# Antibody substitutions against 4a-hydroxytetrahydrobiopterin dehydratase

The antibody Fv covered a loop and the following helix near the N-terminus of this Gemmatimonadota 4a-hydroxytetrahydrobiopterin dehydratase, a surface mixing small, hydrophobic and charged side chains. Every structure and binding outcome here was computed, not measured.

Target sequence: MPTNEPLISGPGLDARLALLAGWASDGAWITREYGTDGWRTTMLVVGAIAFVAEAANHHPDLGVHWDRVTVRLQTHSAGGITEKDLQLAERLEQTITWKPTGGFPGLEGQAGDWLRT

Starting Fv: VH: DVQLQESGPSLVKPSQTLSLTCSVTGDSVSNNGWSWIRKFPGNRLEYMGYVGDGDRTYYNPSLKSRISITRDTSKNQYYLDLNSVTTEDTATYYCANAGFQYWGQGTLVTVSA VL: DIVLTQSPATLSVTPGNSVSLSCRASQSVSTSLHWYQQKSHESPRLLIKYASTRMSGIPSRFSGSGSGTDFTLSINSVETEDFGMYFCQQIYLNSITFGGGTKLEIK

In silico complex, binder last:
């Protein structure tokens, strides 16, 4: 659908970000940084972001560094932050920070901290 | 662990300014936003407003220019000032973070001659 | 302003029975609706965020559903500790308002 996505700002935006740990806003974008233990993990994070963004048909700007990925989201056609940006951010958190603790007894998970939160 | 606590007078005379303080521990008042909410005697809740990043504020239009919400990062506190109060401003006042996950205990303020 | 209308105003129930509390919005708020419990002399407690997501530590007998204008909080097998006030709150876009509340009391 073109263009008329309502902008989210003020108390609504702040309430959403307070429930979405690690994400912040500069007023025009929401942002997140995923720290990693090095390039291999960084590229896995990039791949996960790419997959989720493509499936959602909504894409962030990324900064890719040796041990971190920076993520910036807005809805360009709306000129600001919309529901699309916040929903994508929520899905990214669920995907990237997921661990098999408690609910997946057959899955042991990673032994070390490959992501810095 | 984030904790909020309201403080201030329990009795204010009509036409005066109601001034309340919220003390925050476990987080910095410079992070995100911080809100004031009140509950009237009939159990009606009203969102009053907040102060957030860059000292941006939002105020409920029903309070118009009577309300001011400010913060002091050095004391880790934020404040409510409500001008020209009437008996209709009698309520329990709460501070809360922007996500409404953490609330103060509430403080009853009575406006009475 | 987006008006939230909660019904019924008072709901009397025998412990062990199940109940549903209604919140209706004057215009769509998508899923940007929260549910709170408030017992006497306590602060509001966030139960359900975004219509259906239960907060950590909230018993599984609480659940939320709905989107747009019609929302429901369900409590299966009400326990004596559940009696008190229940409020809905919308946080759609740049607006925040509360419903008038439903008092859940022992029958």
């Amino acid at each position: 659908m073109p263009t008329n996505e309502p902008l989210i700002s003020g108390p609504g935006l702040d309430a959403r970000l307070a429930l979405l740990a690690g994400w912040a806003s500069d007023g025009a974008w929401i942002t997140r940084e995923y720290g990693t233990d090095g390039w291999r993990t960084t590229m896995l994070v990039v791949g996960a972001i790419a997959f989720v963004a493509e499936a959602a048909n909504h894409h962030p700007d990324l900064g890719v560094h040796w041990d971190r990925v920076t993520v910036r989201l807005q809805t360009h056609s709306a000129g600001g932050i919309t529901e699309k940006d916040l929903q994508l951010a929520e899905r990214l958190e669920q995907t990237i920070t997921w661990k098999p603790t408690g609910g997946f007894p057959g899955l042991e998970g990673q032994a070390g901290d490959w992501l810095r939160t | 662990d984030v904790q909020l606590q309201e403080s201030g007078p329990s009795l204010v005379k009509p036409s005066q300014t109601l001034s309340l303080t919220c003390s925050v521990t476990g987080d910095s008042v410079s992070n995100n936003g911080w809100s004031w909410i009140r509950k009237f005697p009939g159990n009606r809740l009203e969102y009053m407003g907040y102060v957030g990043d860059g000292d941006r504020t939002y105020y409920n239009p029903s309070l118009k220019s009577r309300i001011s919400i400010t913060r002091d990062t050095s004391k880790n506190q934020y404040y409510l000032d409500l001008n020209s109060v009437t008996t209709e401003d009698t309520a329990t006042y709460y501070c809360a973070n922007a996500g409404f996950q953490y609330w103060g205990q509430g403080t009853l303020v009575t406006v009475s001659a | 302003d987006i008006v939230l209308t909660q019904s019924p105003a008072t709901l009397s129930v025998t412990p062990g029975n199940s109940v549903s509390l209604s919140c209706r919005a004057s215009q769509s708020v998508s899923t940007s609706l929260h549910w709170y419990q408030q017992k006497s002399h306590e602060s509001p407690r966030l139960l359900i965020k975004y219509a259906s997501t239960r907060m950590s530590g909230i018993p599984s007998r609480f659940s939320g559903s709905g989107s747009g204008t019609d929302f429901t909080l369900s409590i299966n097998s009400v326990e004596t500790e559940d009696f008190g006030m229940y409020f809905c709150q919308q946080i759609y876009l740049n607006s925040i308002t509360f419903g008038g509340g439903t008092k859940l009391e022992i029958k």

Numbering is sequential along each chain. Antibody residues are marked heavy or light; unmarked residues belong to the target.

Initially, heavy Tyr47, heavy Tyr50, heavy Tyr58 and light Ile96 surrounded Pro11. Heavy Tyr50 also hydrogen-bonded to Asp14, and light Tyr50 to Arg16. Each design was built on and compared with the reference, the best design so far.

## Heavy Y50V + Y58K

Carrying heavy Y50V + Y58K, the Fv was predicted to bind worse than the reference. Both CDR-H2 tyrosines had packed against Pro11, and valine could not supply the hydrogen bond to Asp14. No reliable pose emerged, so blaming these losses is an inference.

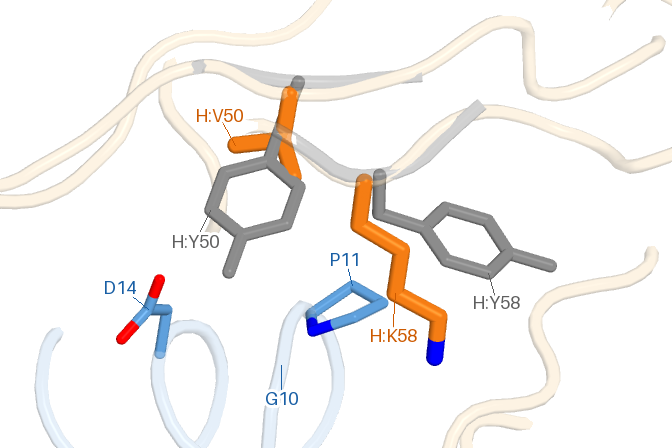
Heavy Y50V + Y58K on the earlier pose near Gly10, Pro11 and Asp14, with old side chains gray, new ones orange and target residues blue. These views use one predicted model apiece and draw its polar contacts as dashes; only those that persist from model to model count as bonds in the text.

## Heavy Y58N + G99D

Heavy Y58N + G99D made for a worse predicted binder, with an uncertain pose. Asparagine removed a ring from Pro11, while aspartate put a charge in CDR-H3 where glycine had grazed the nonpolar Ala15, Ala18 and Leu19. Either could have hurt.

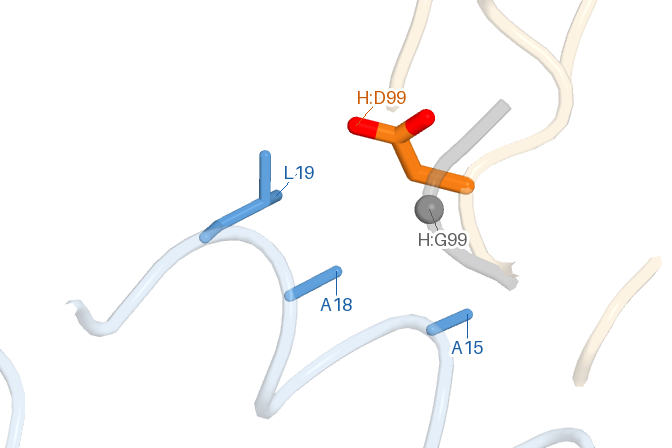
Heavy G99D beside Ala15, Ala18 and Leu19.

## Heavy N97L + light Y50W

With heavy N97L + light Y50W, the modelled complex seemed about as tightly bound. Heavy 97 lost its faint touch on Ala18. The tryptophan in CDR-L2 gave up the Arg16 hydrogen bond and lay against Leu19, Leu20 and Glu90. The pose shifted: light Leu93 lost its backbone bond to Gly12, while light Ser30 bonded to Gln87 and light Ser32 to Arg16, perhaps compensating.

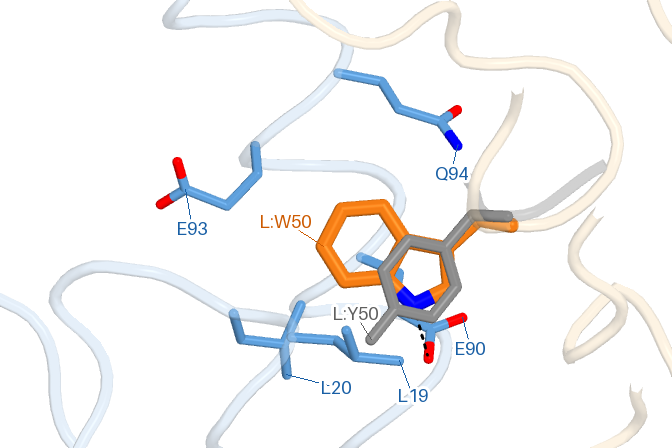
Light Y50W near Leu19, Leu20 and Glu90, with the old binder laid onto the new pose.

## Heavy N32D + R56E

Following heavy N32D + R56E, the Fv was expected to bind more weakly, and its placement was unreliable. Heavy Asn32 had made no stable contact, and heavy Arg56 only brushed Asp14. Added negative charge near that aspartate may have been repulsive.

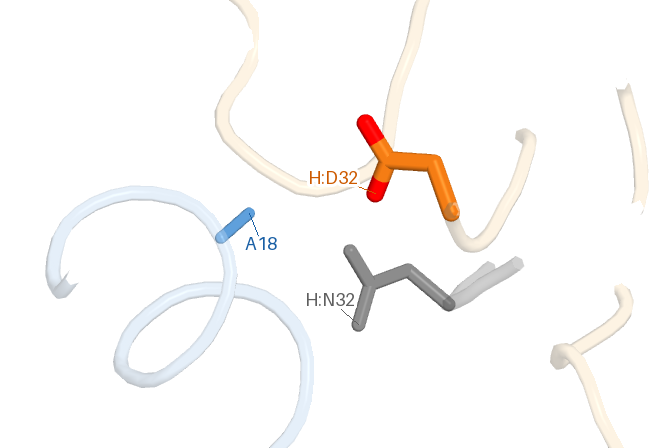
Heavy N32D on the earlier pose, with Ala18.

## Heavy R56K + light I91T

Heavy R56K + light I91T roughly tied with the reference in predicted binding. Lysine kept the charge but lost the faint Asp14 contact. In CDR-L3, threonine settled against Ala15, which isoleucine had only skimmed. Light Ser30, Ser32 and Lys49 gained hydrogen bonds to Glu83, Arg16 and the Leu19 backbone, respectively, without evident benefit.

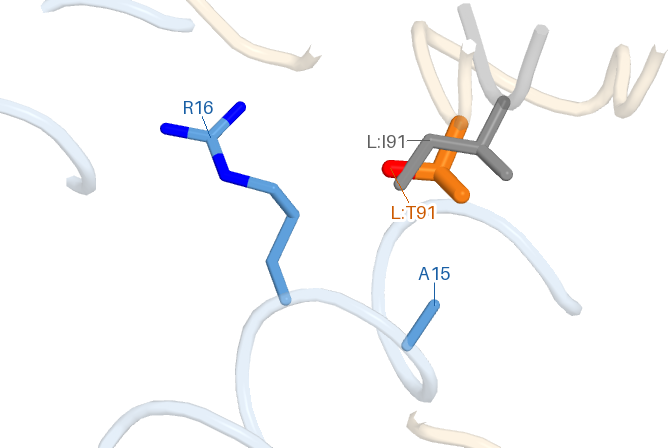
Light I91T beside Ala15 and Arg16.

## Heavy Y50R + A98M

The model suggested that heavy Y50R + A98M loosened binding, and offered no dependable pose. Both original residues had packed against Asp14. Arginine might pair with that carboxylate but would lack tyrosine's ring for Gly10 and Pro11, and methionine may have crowded the helix.

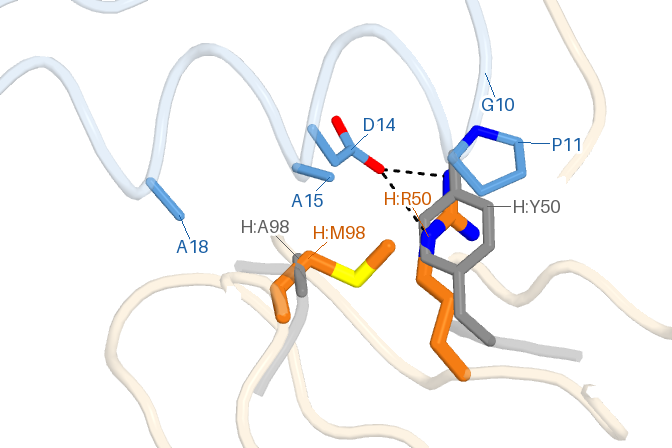
Heavy Y50R + A98M near Gly10, Pro11, Asp14, Ala15 and Ala18.

## Light S30Y + I91T

Carrying light S30Y + I91T, the Fv was predicted to bind better and became the reference. In CDR-L1, tyrosine reached Glu83 where serine had made no lasting contact, and threonine again met Ala15. Light Ser32 bonded to Arg16 as light Tyr50 lost that bond, and light Lys49 engaged Leu19. The earlier tie involving light I91T hints at the tyrosine's contribution, but neither substitution was tested alone.

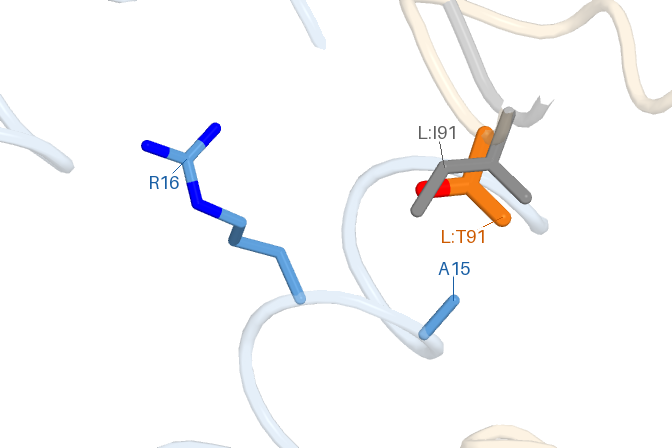
Light I91T with Ala15 and Arg16.

## Heavy Y58F + G99R

Heavy Y58F + G99R made for a much worse predicted binder, without a trustworthy pose. Phenylalanine retained the ring that had met Pro11, so suspicion falls on the bulky, charged arginine facing Ala15, Ala18 and Leu19. The missing hydroxyl could also have mattered.

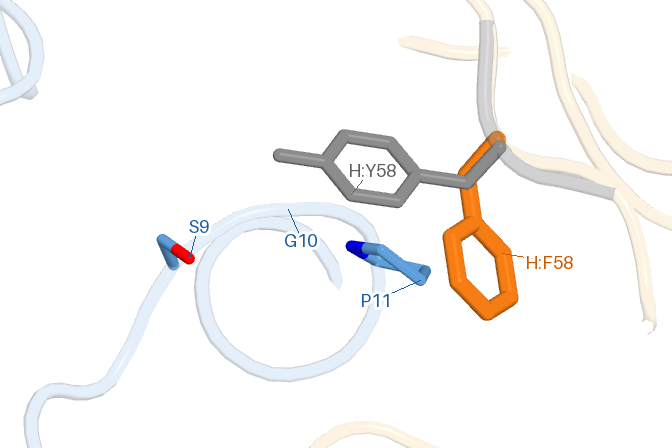
Heavy Y58F on the earlier pose, near Ser9, Gly10 and Pro11.

## Light S32A

With light S32A, the modelled complex seemed far more tightly bound, and this design became the reference. Serine had hydrogen-bonded to Arg16; alanine packed against it instead. Heavy Phe100 now met Ala15, and light Thr31 bonded to Gln87 and Glu90 on a second helix. This substitution alone earned the gain, perhaps because a methyl group let the loop seat better against the arginine.

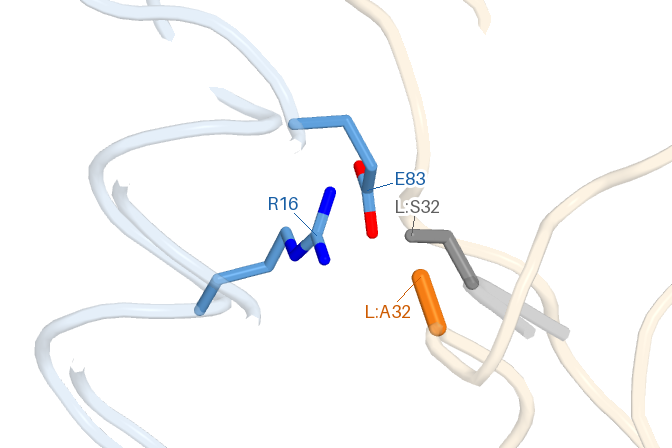
Light S32A beside Arg16 and Glu83.

## Heavy Y58R + light A32L

Following heavy Y58R + light A32L, predicted binding was much weaker and the pose unresolved. Arginine replaced a ring on Pro11, and leucine may have overfilled the space that alanine occupied against Arg16. The two effects could not be separated.

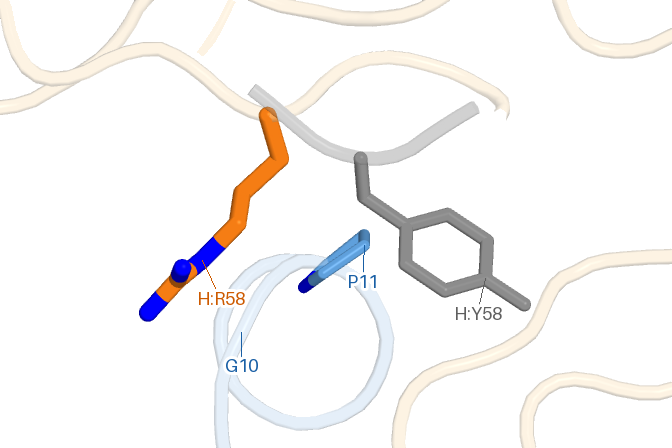
Heavy Y58R near Gly10 and Pro11.

## Heavy Y50V + light L93E

For heavy Y50V + light L93E, the predicted advantage lay heavily with the reference, and the variant had no credible pose. Valine again removed the ring and hydroxyl serving Pro11 and Asp14. Glutamate introduced charge where leucine had lightly touched the nonpolar Pro6, Leu7, Ile8 and Gly12, probably a poor match.

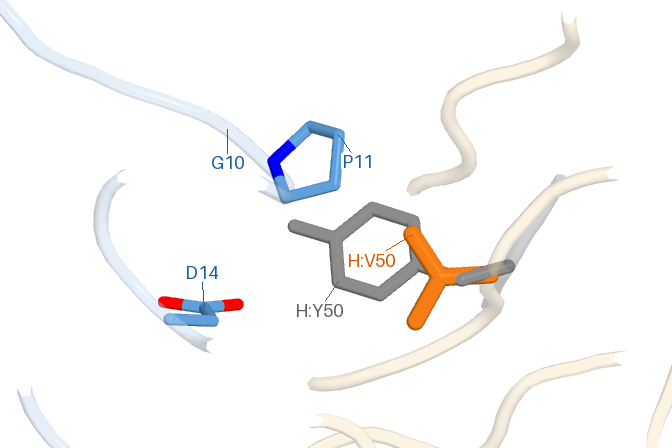
Heavy Y50V on the earlier pose, with Gly10, Pro11 and Asp14.

## Light T31S

The model suggested that light T31S left binding essentially unchanged, so threonine stayed. Serine kept the hydrogen bond to Glu90 but lost the one to Gln87, implying that this second bond and threonine's methyl group added little.

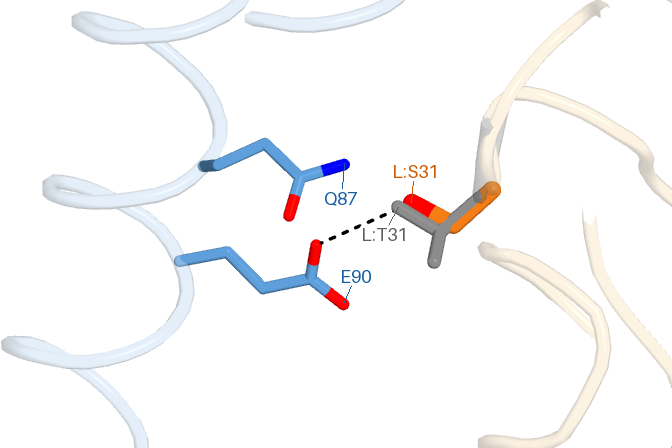
Light T31S beside Gln87 and Glu90.

## Heavy Y50G + light I96E

Carrying heavy Y50G + light I96E, the Fv was predicted to bind far worse and could not be placed with confidence. Both original side chains had enclosed Pro11. Glycine presumably left a cavity and abandoned Asp14, while glutamate brought charge to the proline's nonpolar ring.

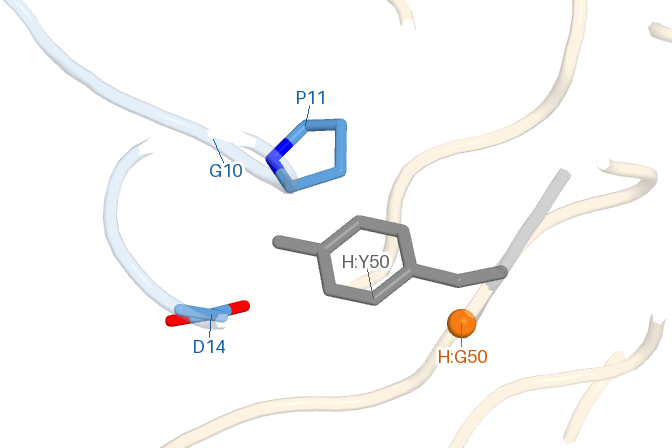
Heavy Y50G near Gly10, Pro11 and Asp14.

## Heavy Y50L + light Y92F

Heavy Y50L + light Y92F made for a far poorer predicted binder. Leucine still touched Pro11 but lost Gly10 and Asp14, while light 92 traded Glu83 for Pro6. Light Thr31 lost its Glu90 bond, although light Leu93 regained Ile8 packing and the Gly12 backbone bond. Hydrophobic contact with Pro11 may not be enough at heavy 50, though the light substitution could share the blame.

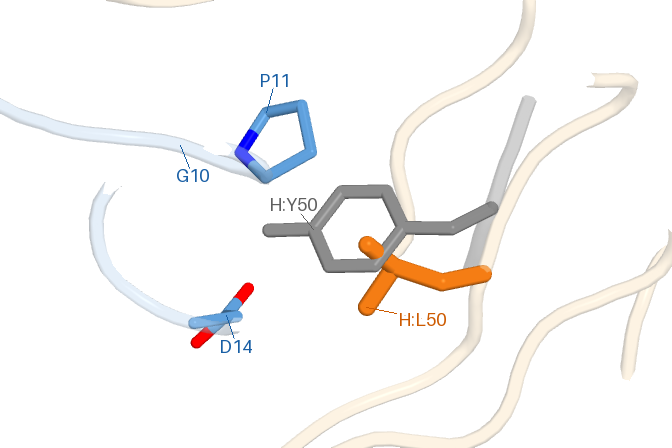
Heavy Y50L with Gly10, Pro11 and Asp14.

## Heavy Q101M + light T31Q

With heavy Q101M + light T31Q, the modelled complex seemed much more loosely bound. Methionine did not keep the original residue's packing on Leu19, which light His34 also lost, and light Asn94 left Pro11. The new glutamine merely grazed Glu83 and Gln87, forfeiting both of threonine's hydrogen bonds; it may have been too long.

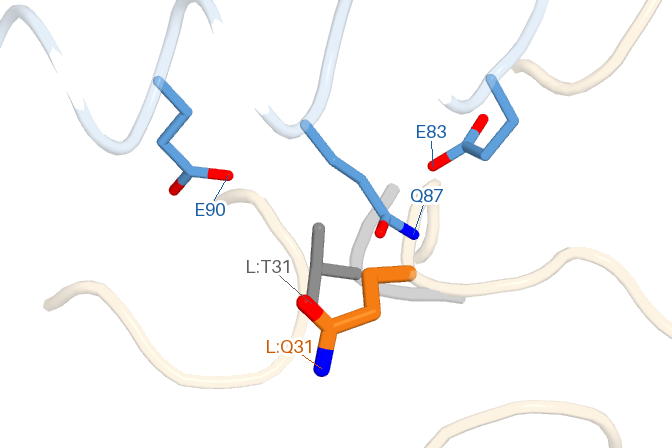
Light T31Q near Glu83, Gln87 and Glu90.

## Light L33F + S95P

Following light L33F + S95P, the Fv was predicted to bind more strongly and became the reference. Neither position held a steady target contact before or after, so direct contacts do not explain the gain. Light Tyr92 newly packed on Ile8, and light Asn94 bonded to the backbones of Ser9 and Gly12. Proline may have stiffened CDR-L3, or phenylalanine adjusted the packing beneath CDR-L1.

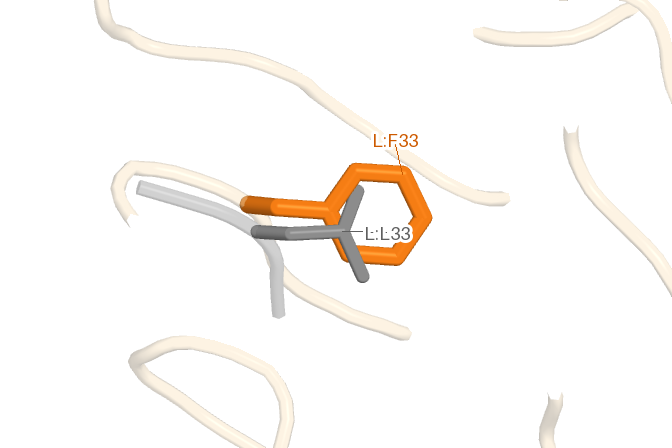
Light L33F, with no target residue close enough to draw.

## The resulting Fv

The best design carried light S30Y + S32A + L33F + I91T + S95P and an unchanged heavy chain. It was predicted to bind far better than the starting Fv, with a confidently modelled interface.

Final Fv: VH: DVQLQESGPSLVKPSQTLSLTCSVTGDSVSNNGWSWIRKFPGNRLEYMGYVGDGDRTYYNPSLKSRISITRDTSKNQYYLDLNSVTTEDTATYYCANAGFQYWGQGTLVTVSA VL: DIVLTQSPATLSVTPGNSVSLSCRASQSVYTAFHWYQQKSHESPRLLIKYASTRMSGIPSRFSGSGSGTDFTLSINSVETEDFGMYFCQQTYLNPITFGGGTKLEIK

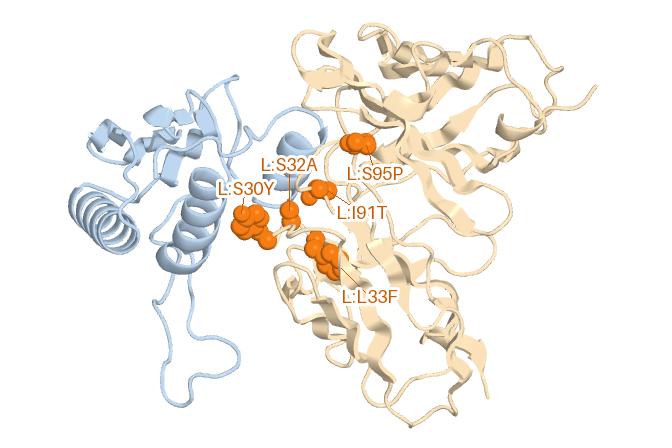
The final complex, target pale blue and binder pale orange, with substituted side chains as orange spheres.

## What this target wants

The predictions favor an aromatic and hydrophobic enclosure for Pro11, built from heavy Tyr47, Tyr50 and Tyr58 and light Ile96, with heavy Tyr50 also bonding to Asp14. Every design replacing heavy Tyr50 or Tyr58 fared worse, though each carried a second substitution.

Along the first helix, they favor small residues at heavy 98 and 99, threonine at light 91 against Ala15 and, most clearly, alanine at light 32 against Arg16. Heavy Gln101 and light His34, Leu46, Lys49 and Tyr50 surrounded Leu19.

On the second helix, they favor tyrosines at light 30 and 92 against Glu83 and a short hydroxyl side chain at light 31 for Glu90. Behind the interface, light Phe33 and Pro95 were favored as a pair. The predictions argue against charge beside the nonpolar patches, acidic residues near Asp14, and extra bulk where small side chains already fit.